Designing a minibinder against 7,8-dihydroneopterin aldolase

The target is 7,8-dihydroneopterin aldolase from Loigolactobacillus.

Target sequence: MGQIKITNMQFYTYNGVLEEENKLGQRLEVDVALQVPFEKIGTKDDLRQTVNYAAVYQTIAQSVKTHQYQLIESLTNYLTQVILAAYPKVMGIKLELRKYSVPIDGIFDHVAVVSEVKRDDA

Starting binder sequence: DEREERRRAALTFLRRQIRNFRKDIRRYRRALRRGGGSARQRRRLRRKLRFNIAFSRAAIRLFRKLAR

Predicted structure:
């Protein structure tokens, strides 16, 4: 079992509970790690046996563009469902979604929602 | 009350957004001054710059309205 990672995908989204978040938007950063059985790919260099990470990026980008949620936890759940449905070779998925302009008066870099789901855990 | 808590949360969000827009404006202006890159890349930077300026102004207007 191996991993394919796409790190620090950057989007501009209009998610959030506040009206001002929905109106002005904010940056959202996304990491994804996909568990894929590399042993089935072997050394035959067969592109059809792997997961197309360019396609995965486009799936995430389109989902973020077309789905506006109040909670980024909801977006995280949607992304999990969409990826597992579209890419049967993915045996598990870890997501981290980061937002920076959170309405918390304090000193920190960002707030992140992290999930990890395996195909058989659904 | 919930109205005042929501107002404070909105002001905090707007303050952070204004800071982030200004940070990006400075970054894009610096990149454009240094030159380099293709005409397509420079056009993309100018669009990002215009976006950040417009949204910064909108955020400042909303902040002033809510702070009264």
């Amino acid at each position: 079992m191996g991993q394919i990672k796409i790190t620090n995908m950057q989007f501009y989204t209009y998610n959030g509970v506040l009206e001002e978040e929905n109106k002005l938007g904010q940056r959202l950063e996304v990491d994804v790690a996909l568990q894929v059985p590399f042993e089935k790919i072997g050394t035959k260099d067969d592109l059809r046996q792997t997961v197309n990470y360019a396609a995965v990026y486009q799936t995430i980008a389109q989902s973020v563009k077309t789905h506006q949620y109040q909670l980024i936890e909801s977006l995280t759940n949607y992304l999990t469902q969409v990826i597992l449905a579209a890419y049967p070779k993915v045996m598990g998925i870890k997501l981290e979604l980061r937002k920076y302009s959170v309405p918390i008066d304090g000193i920190f870099d960002h707030v992140a929602v992290v999930s990890e789901v395996k195909r058989d855990d659904a | 009350d919930e109205r005042e808590e929501r107002r404070r949360a909105a002001l905090t969000f707007l303050r952070r957004q204004i800071r982030n827009f200004r940070k990006d404006i400075r970054r894009y202006r610096r990149a454009l001054r240094r030159g380099g890159g293709s005409a397509r890349q420079r056009r993309r930077l100018r669009r990002k710059l215009r976006f950040n300026i417009a949204f910064s102004r909108a955020a400042i207007r909303l902040f002033r309205k809510l702070a009264r």

All structures and binding changes described here are computed predictions, not experimental observations.

Mutant 1 is R16K + A58L. In the binder's first helix, Arg16 lies against target Ser101 and Phe108 and hydrogen-bonds to the backbone of Val102, Ile104 and Gly106. In the second helix, Ala58 grazes target Leu24. Against the starting design, the mutant wins on predicted affinity and becomes the baseline. Lys16 gives up Gly106 and Phe108, while Leu58 and the binder's Ala59 now rest on Leu24. Better burial of that leucine may explain the gain, though neither change is tested alone.

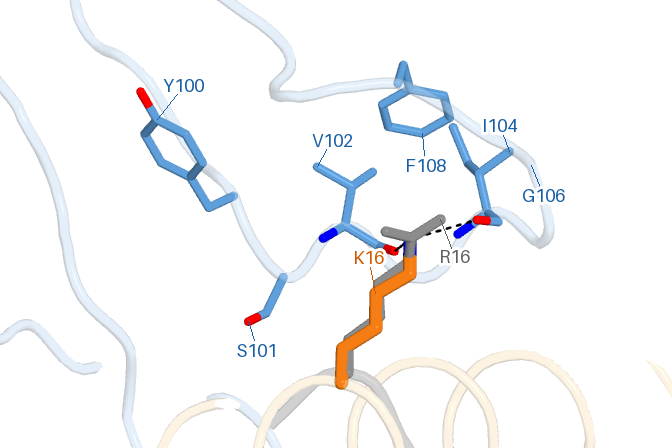
R16K beside target Ser101, Val102, Ile104, Gly106 and Phe108, with the old side chain gray, the new one orange and target residues blue. The close-ups each come from a single predicted structure, whose polar contacts are dashed; the text follows the consensus of the predictions, so the two can differ.

Mutant 2 is F13M + L66F. Binder Phe13 sits among target Glu20, Glu21, Leu24, Gln26 and Ser101, and Leu66 touches target Glu20. The binder is predicted to underperform the baseline by a wide margin. No reliable bound arrangement emerges. A flexible methionine may fill the ring's site poorly, or the bulk added at 66 may interfere.

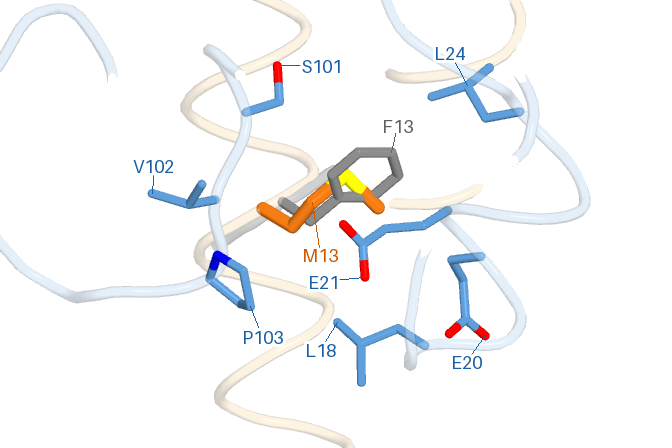
F13M with target Glu20, Glu21, Leu24 and Ser101.

Mutant 3 is F55D. Phe55, in the binder's second helix, contacts target Tyr12, Tyr14 and Leu24. The computed binding call is a large loss, and the binder cannot be placed with confidence. A short, negatively charged side chain is probably costly to bury beside these aromatic and aliphatic groups.

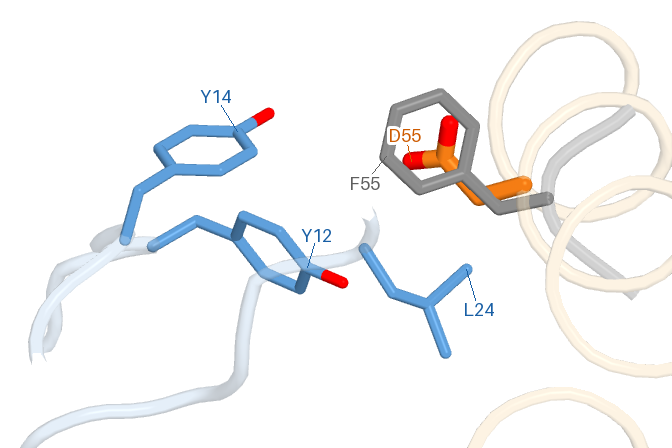
F55D laid onto the earlier design's pose, with target Tyr12, Tyr14 and Leu24.

Mutant 4 is R6A + K16T + F21M. Binder Arg6 forms a salt bridge with target Glu20, Lys16 hydrogen-bonds to the target backbone at Val102 and Ile104, and Phe21 leans on target Tyr12 and Leu24. The modelled interface binds much worse, and its geometry is uncertain. Alanine cannot form the salt bridge and threonine is probably too short to reach the backbone, but the three effects cannot be separated.

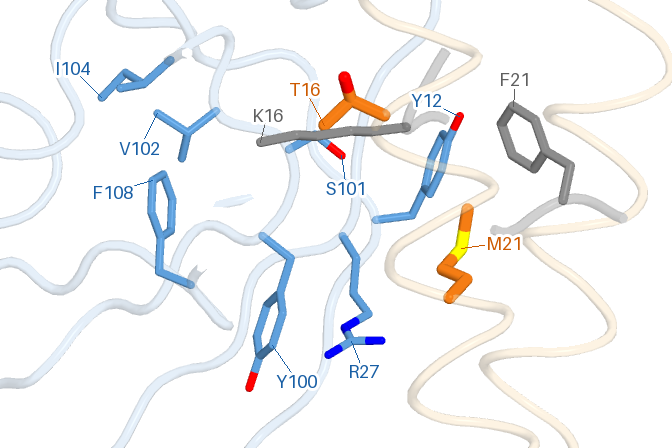
K16T + F21M with target Tyr12, Ser101, Val102 and Ile104.

Mutant 5 is R27K + F55Q + A59G. The binder's Arg27 lies near the like charge of the target's own Arg27. Binder Phe55 covers target Tyr12, Tyr14 and Leu24, and Ala59 also meets Leu24. The complex shows greatly improved predicted binding, so all three changes enter the baseline. Gln55 rests on Leu24 and hydrogen-bonds to its backbone, Gly59 only brushes it, and binder Leu62 gains target Lys23. Lys27 makes no lasting contact. The new hydrogen bond and reduced repulsion may both help. Evidently position 55 need not be aromatic: glutamine, unlike aspartate, is neutral and can donate a hydrogen bond.

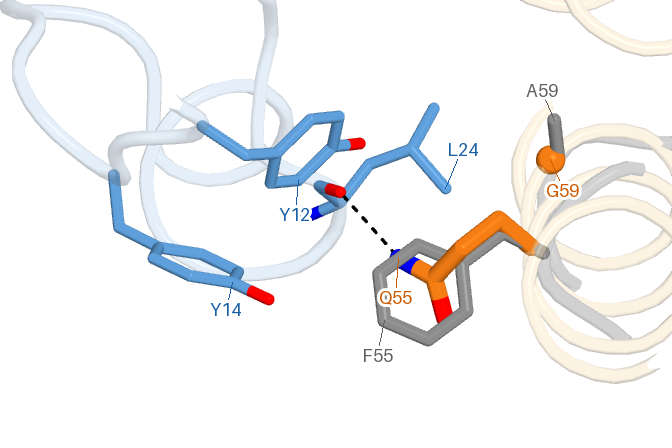
F55Q + A59G with target Tyr12, Tyr14 and Leu24.

Mutant 6 is F21L. Phe21, in the binder's first helix, lies against target Tyr12 and Leu24. The mutant beats the baseline on predicted affinity, and the change is carried forward. Leu21 hardly reaches either residue, and binder Gln55 loses its side-chain packing with Leu24, but binder Gln17 gains a hydrogen bond to Tyr12. The smaller side chain may leave room for that polar pairing.

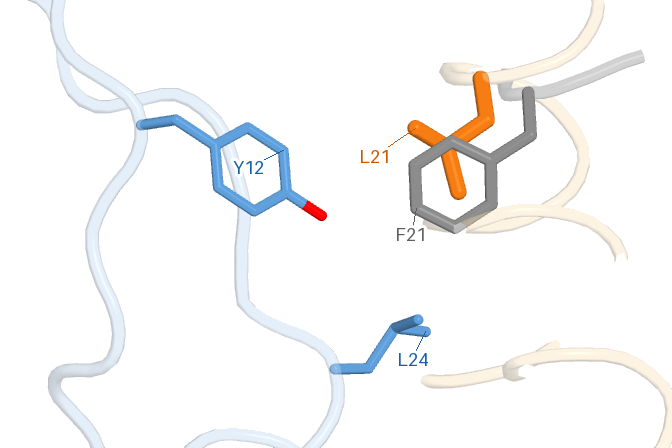
F21L with target Tyr12 and Leu24.

Mutant 7 is R6K + F13M + K16Y. Binder Arg6 now touches target Leu18, Phe13 has added target Pro103 to its neighbors, and Lys16 holds the target backbone at Val102 and Ile104. The binder is expected to underperform the baseline. Lys6 only skims Leu18, and Met13 loses Leu24, Gln26 and Ser101. Tyr16 bonds to the backbone of Ile104 and Gly106, while binder Thr12 gains Asp105 and Gln17 adds a backbone hydrogen bond with Ser101. These additions apparently fail to offset the thinner packing and the lost charge at 16.

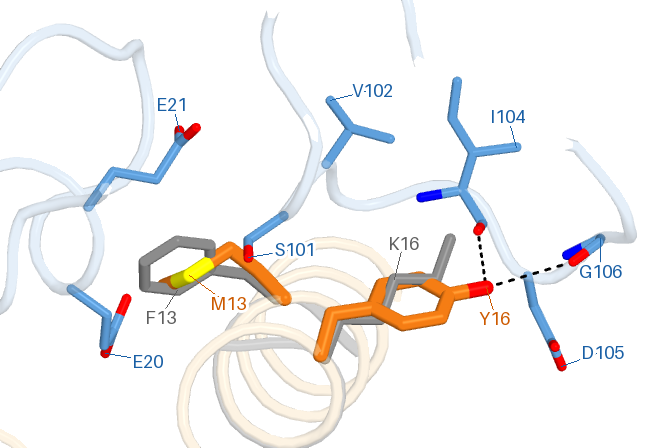
F13M + K16Y with target Glu20, Glu21, Ser101, Ile104 and Gly106.

Mutant 8 is K16R + Q55K + G59A. Binder Lys16 bonds to the target backbone at Val102 and Ile104, Gln55 bonds to that of Leu24, and Gly59 sits at the edge of Leu24. The predicted binding call is a loss. Yet Arg16 regains Gly106 and Phe108, Lys55 keeps the backbone bond and adds contacts with Tyr12, Tyr14 and Leu24, and Ala59 meets Leu24. Binder Phe13 does lose Pro103, but the contacts alone do not explain the result.

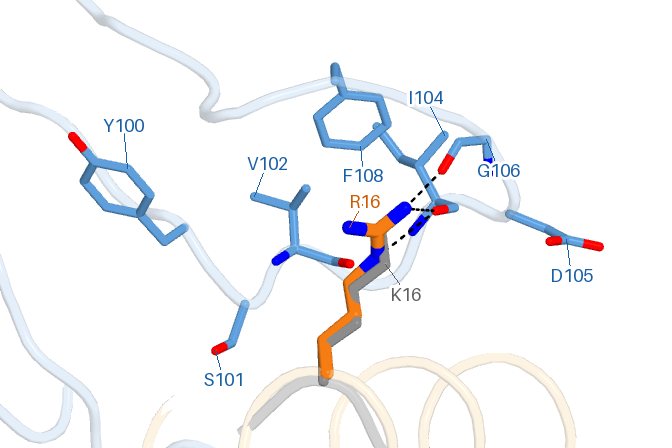
K16R with target Val102, Ile104, Gly106 and Phe108.

Mutant 9 is Q17L + G59L. Binder Gln17 hydrogen-bonds to target Tyr12, Ser101 and the Gly25 backbone while nestling against Leu24 and Gln26. Gly59 just reaches target Leu24. The interface is predicted to bind far worse, with no dependable pose. Leucine at 17 cannot replace the amide's hydrogen bonds, and leucine at 59 may crowd Leu24; either could be responsible.

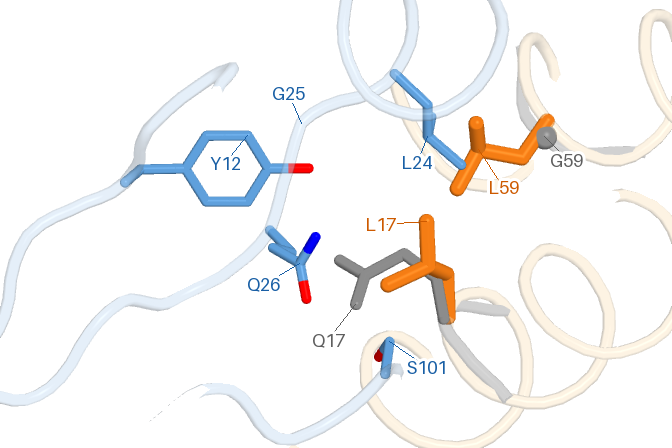
Q17L + G59L laid onto the earlier design's pose, with target Tyr12, Leu24, Gly25, Gln26 and Ser101.

Mutant 10 is T12S. Thr12, in the binder's first helix, touches Pro103 and Ile104 in a target loop. The complex shows essentially unchanged predicted binding, and the baseline stays. Ser12 keeps Pro103 and trades packing with Ile104 for a hydrogen bond to its backbone, apparently an even exchange.

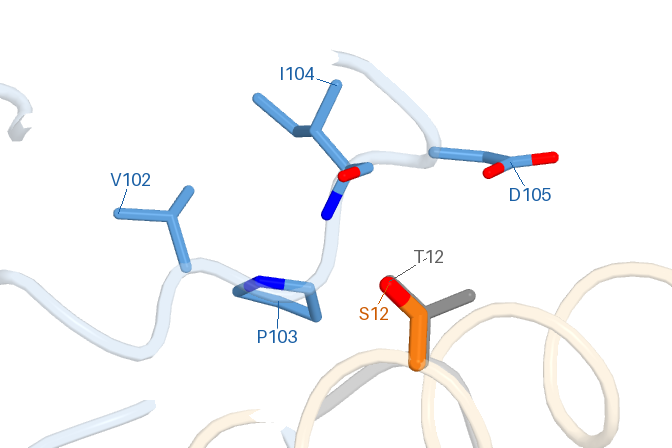
T12S with target Pro103 and Ile104.

Mutant 11 is A10L + L21I + Q55F. Binder Ala10 sits against target Glu20, Leu21 lightly touches target Tyr12 and Leu24, and Gln55 bonds to the Leu24 backbone. Against the baseline, the mutant loses heavily on predicted affinity, and its placement is unreliable. Phenylalanine removes the hydrogen bond at 55, but earlier designs dock with that residue, so crowding at 10 or branching at 21 may contribute.

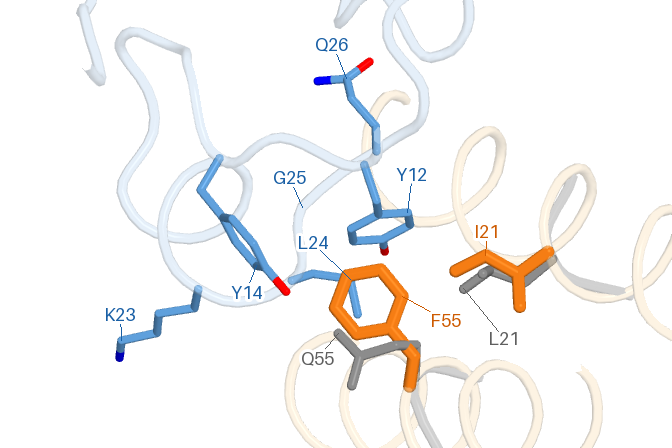
L21I + Q55F laid onto the earlier design's pose, with target Tyr12, Tyr14 and Leu24.

Mutant 12 is A9L + K16R. Binder Ala9 contacts target Leu18, and Lys16 meets target Ser101 and the backbone of Val102 and Ile104. The binder is predicted to perform like the baseline, which is retained. Leu9 adds Pro103 as binder Phe13 loses it, and Arg16 again extends to Gly106 and Phe108. Unless opposing effects cancel, lysine and arginine serve about equally at 16.

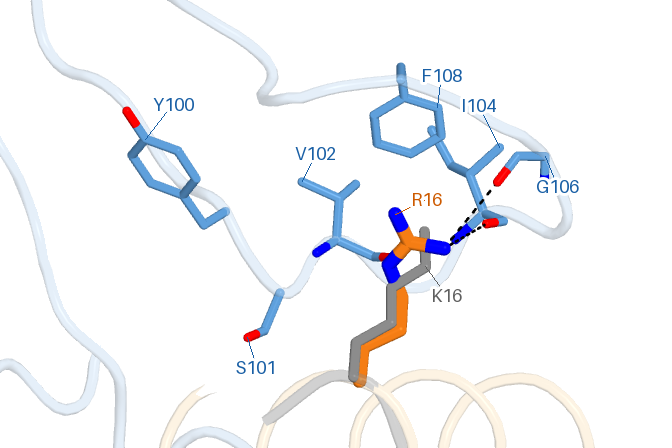
K16R with target Ser101, Val102, Ile104, Gly106 and Phe108.

Mutant 13 is L14A + Q55I + L58V. Binder Leu14 rests on target Glu20, Gln55 bonds to the backbone of target Leu24, and Leu58 covers that leucine. The computed binding call is a large loss. Ile55 and Val58 both touch Leu24, but the hydrogen bond is gone, Ala14 falls out of contact, and binder Leu62 loses Lys23. Shorter or branched nonpolar residues seem to grip this target helix less well.

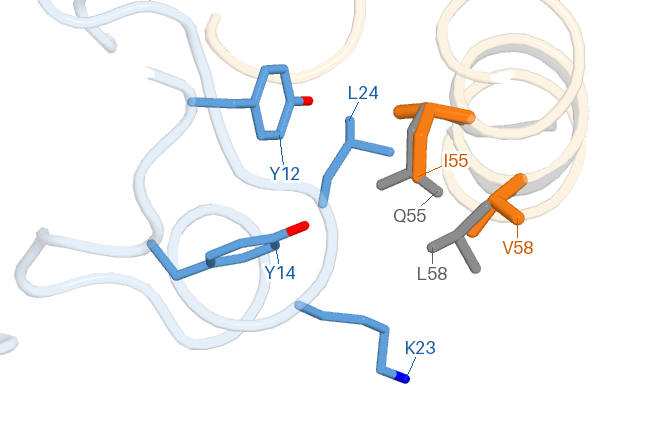
Q55I + L58V with target Lys23 and Leu24.

Mutant 14 is R15E + K16E. Binder Arg15 grazes target Asp105, and Lys16 hydrogen-bonds to the target backbone at Val102 and Ile104. The modelled interface binds worse. Glu15 has no steady partner, and Glu16 keeps only Ser101. A carboxylate cannot donate hydrogen bonds to backbone carbonyls, and nearby Asp105 may repel the added negative charge.

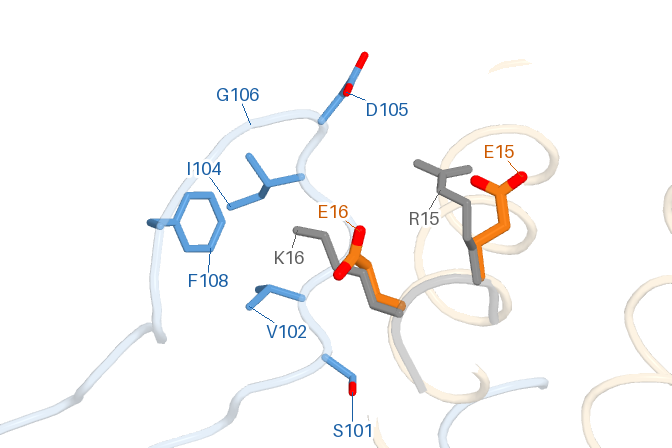
R15E + K16E with target Ser101, Val102, Ile104 and Asp105.

Mutant 15 is F13R. Binder Phe13 is surrounded by target Glu20, Glu21, Leu24, Gln26, Ser101 and Pro103. The complex shows severely impaired predicted binding, with no trustworthy arrangement. Despite the neighboring glutamates, the site appears to need a flat nonpolar ring more than a positive charge.

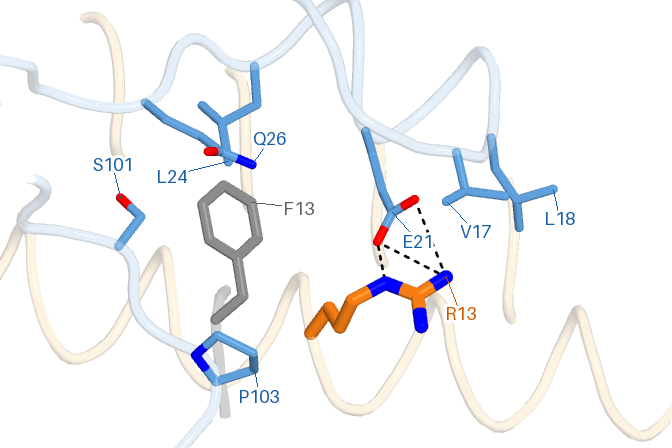
F13R with target Glu21, Leu24, Gln26, Ser101 and Pro103.

Mutant 16 is D1S + A9L. Asp1, at the binder's N-terminus, has no lasting target contact, and Ala9 touches target Leu18. The mutant ties with the baseline on predicted affinity and is not kept. Ser1 remains unengaged, Leu9 shifts from Leu18 to Pro103, and binder Thr12 loses Ile104. Extra bulk at 9 seems merely to redistribute contacts.

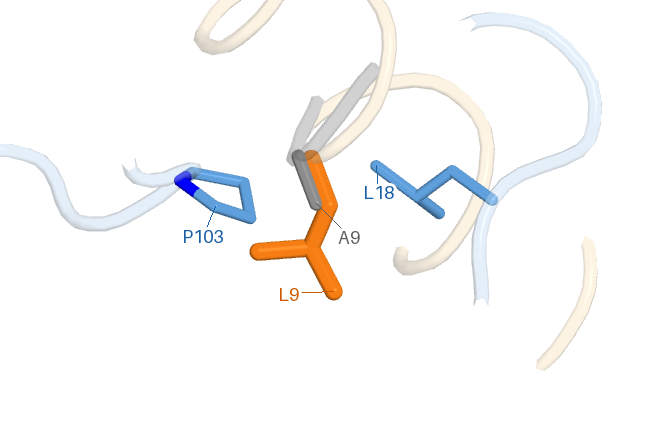
A9L with target Leu18 and Pro103.

Mutant 17 is T12K + F13N + L21M. Binder Thr12 contacts target Pro103 and Ile104, Phe13 fills the site between target Glu20 and Pro103, and Leu21 skirts target Tyr12 and Leu24. The binder is predicted to fall far short of the baseline, and its pose is unresolved. Losing the ring at 13 is a likely cause, given mutant 15, though the other changes may add to it.

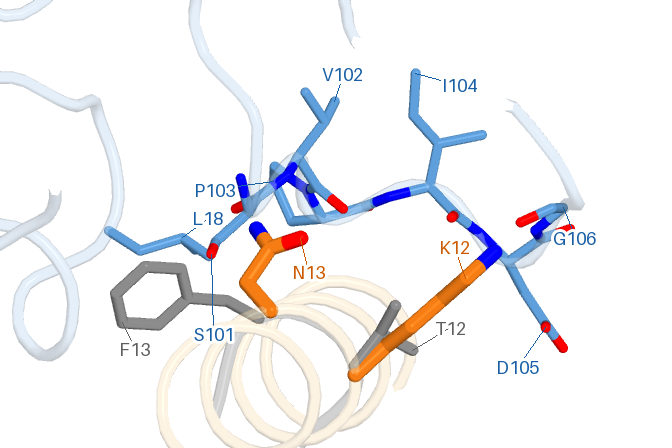
T12K + F13N laid onto the earlier design's pose, with target Leu18, Ser101, Pro103 and Ile104.

Mutant 18 is A9V + N20Q + F51Y. Binder Ala9 touches target Leu18, Asn20 hydrogen-bonds to target Ser101, and Phe51 lies against target Tyr12. The predicted binding call is a loss. Tyr51 adds a hydrogen bond to Tyr14 and Val9 gains Pro103, but Gln20 only brushes target Ser101 and Arg27. Binder Phe13 swaps Pro103 for Leu18, and Thr12 loses Ile104. The lost Ser101 bond and shifted packing probably outweigh the additions.

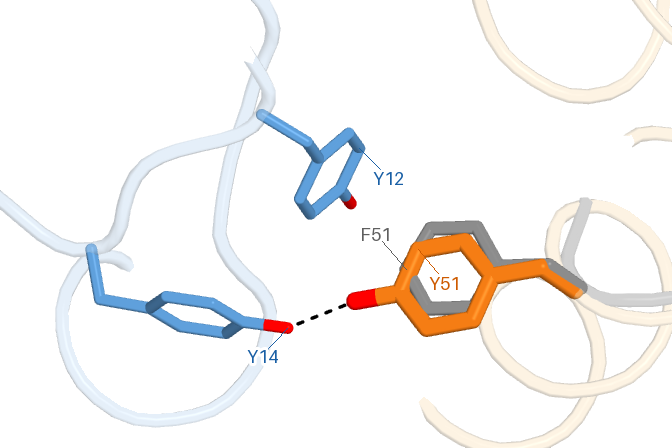
F51Y with target Tyr12 and Tyr14.

The best design overall is mutant 6, which carries R16K + F21L + R27K + F55Q + A58L + A59G. It has a confidently modelled interface and is predicted to bind far better than the starting design.

Final binder sequence: DEREERRRAALTFLRKQIRNLRKDIRKYRRALRRGGGSARQRRRLRRKLRFNIAQSRLGIRLFRKLAR

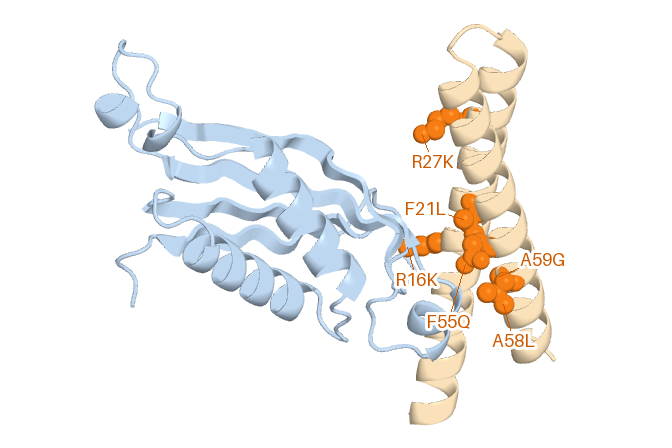
The final complex, with the target pale blue, the binder pale orange and the side chains that differ from the start as orange spheres.

On the binder's first helix, the predictions favor phenylalanine at 13, spanning the target from Glu20 to Pro103, and lysine or arginine at 16, donating hydrogen bonds to the Val102 and Ile104 backbone. They favor leucine over phenylalanine at 21, and appear to reward keeping Gln17 and Asn20 as partners for target Ser101, with Gln17 also reaching Tyr12 and Gly25. Positions 9 and 12 tolerate some variation.

On the second helix, the favored design surrounds target Leu24 with a neutral hydrogen-bond donor at 55, leucine at 58 and glycine at 59, while Phe51 meets target Tyr12. Much of this evidence comes from combined changes, so individual contributions remain uncertain.

The predictions argue against replacing the ring at 13, placing acidic residues at 55 or at 15 and 16 together, and exchanging the amides at 17 and 55 for nonpolar groups. They give no reason to add contacts for their own sake: preserving a close fit and well-placed hydrogen bonds appears to matter more.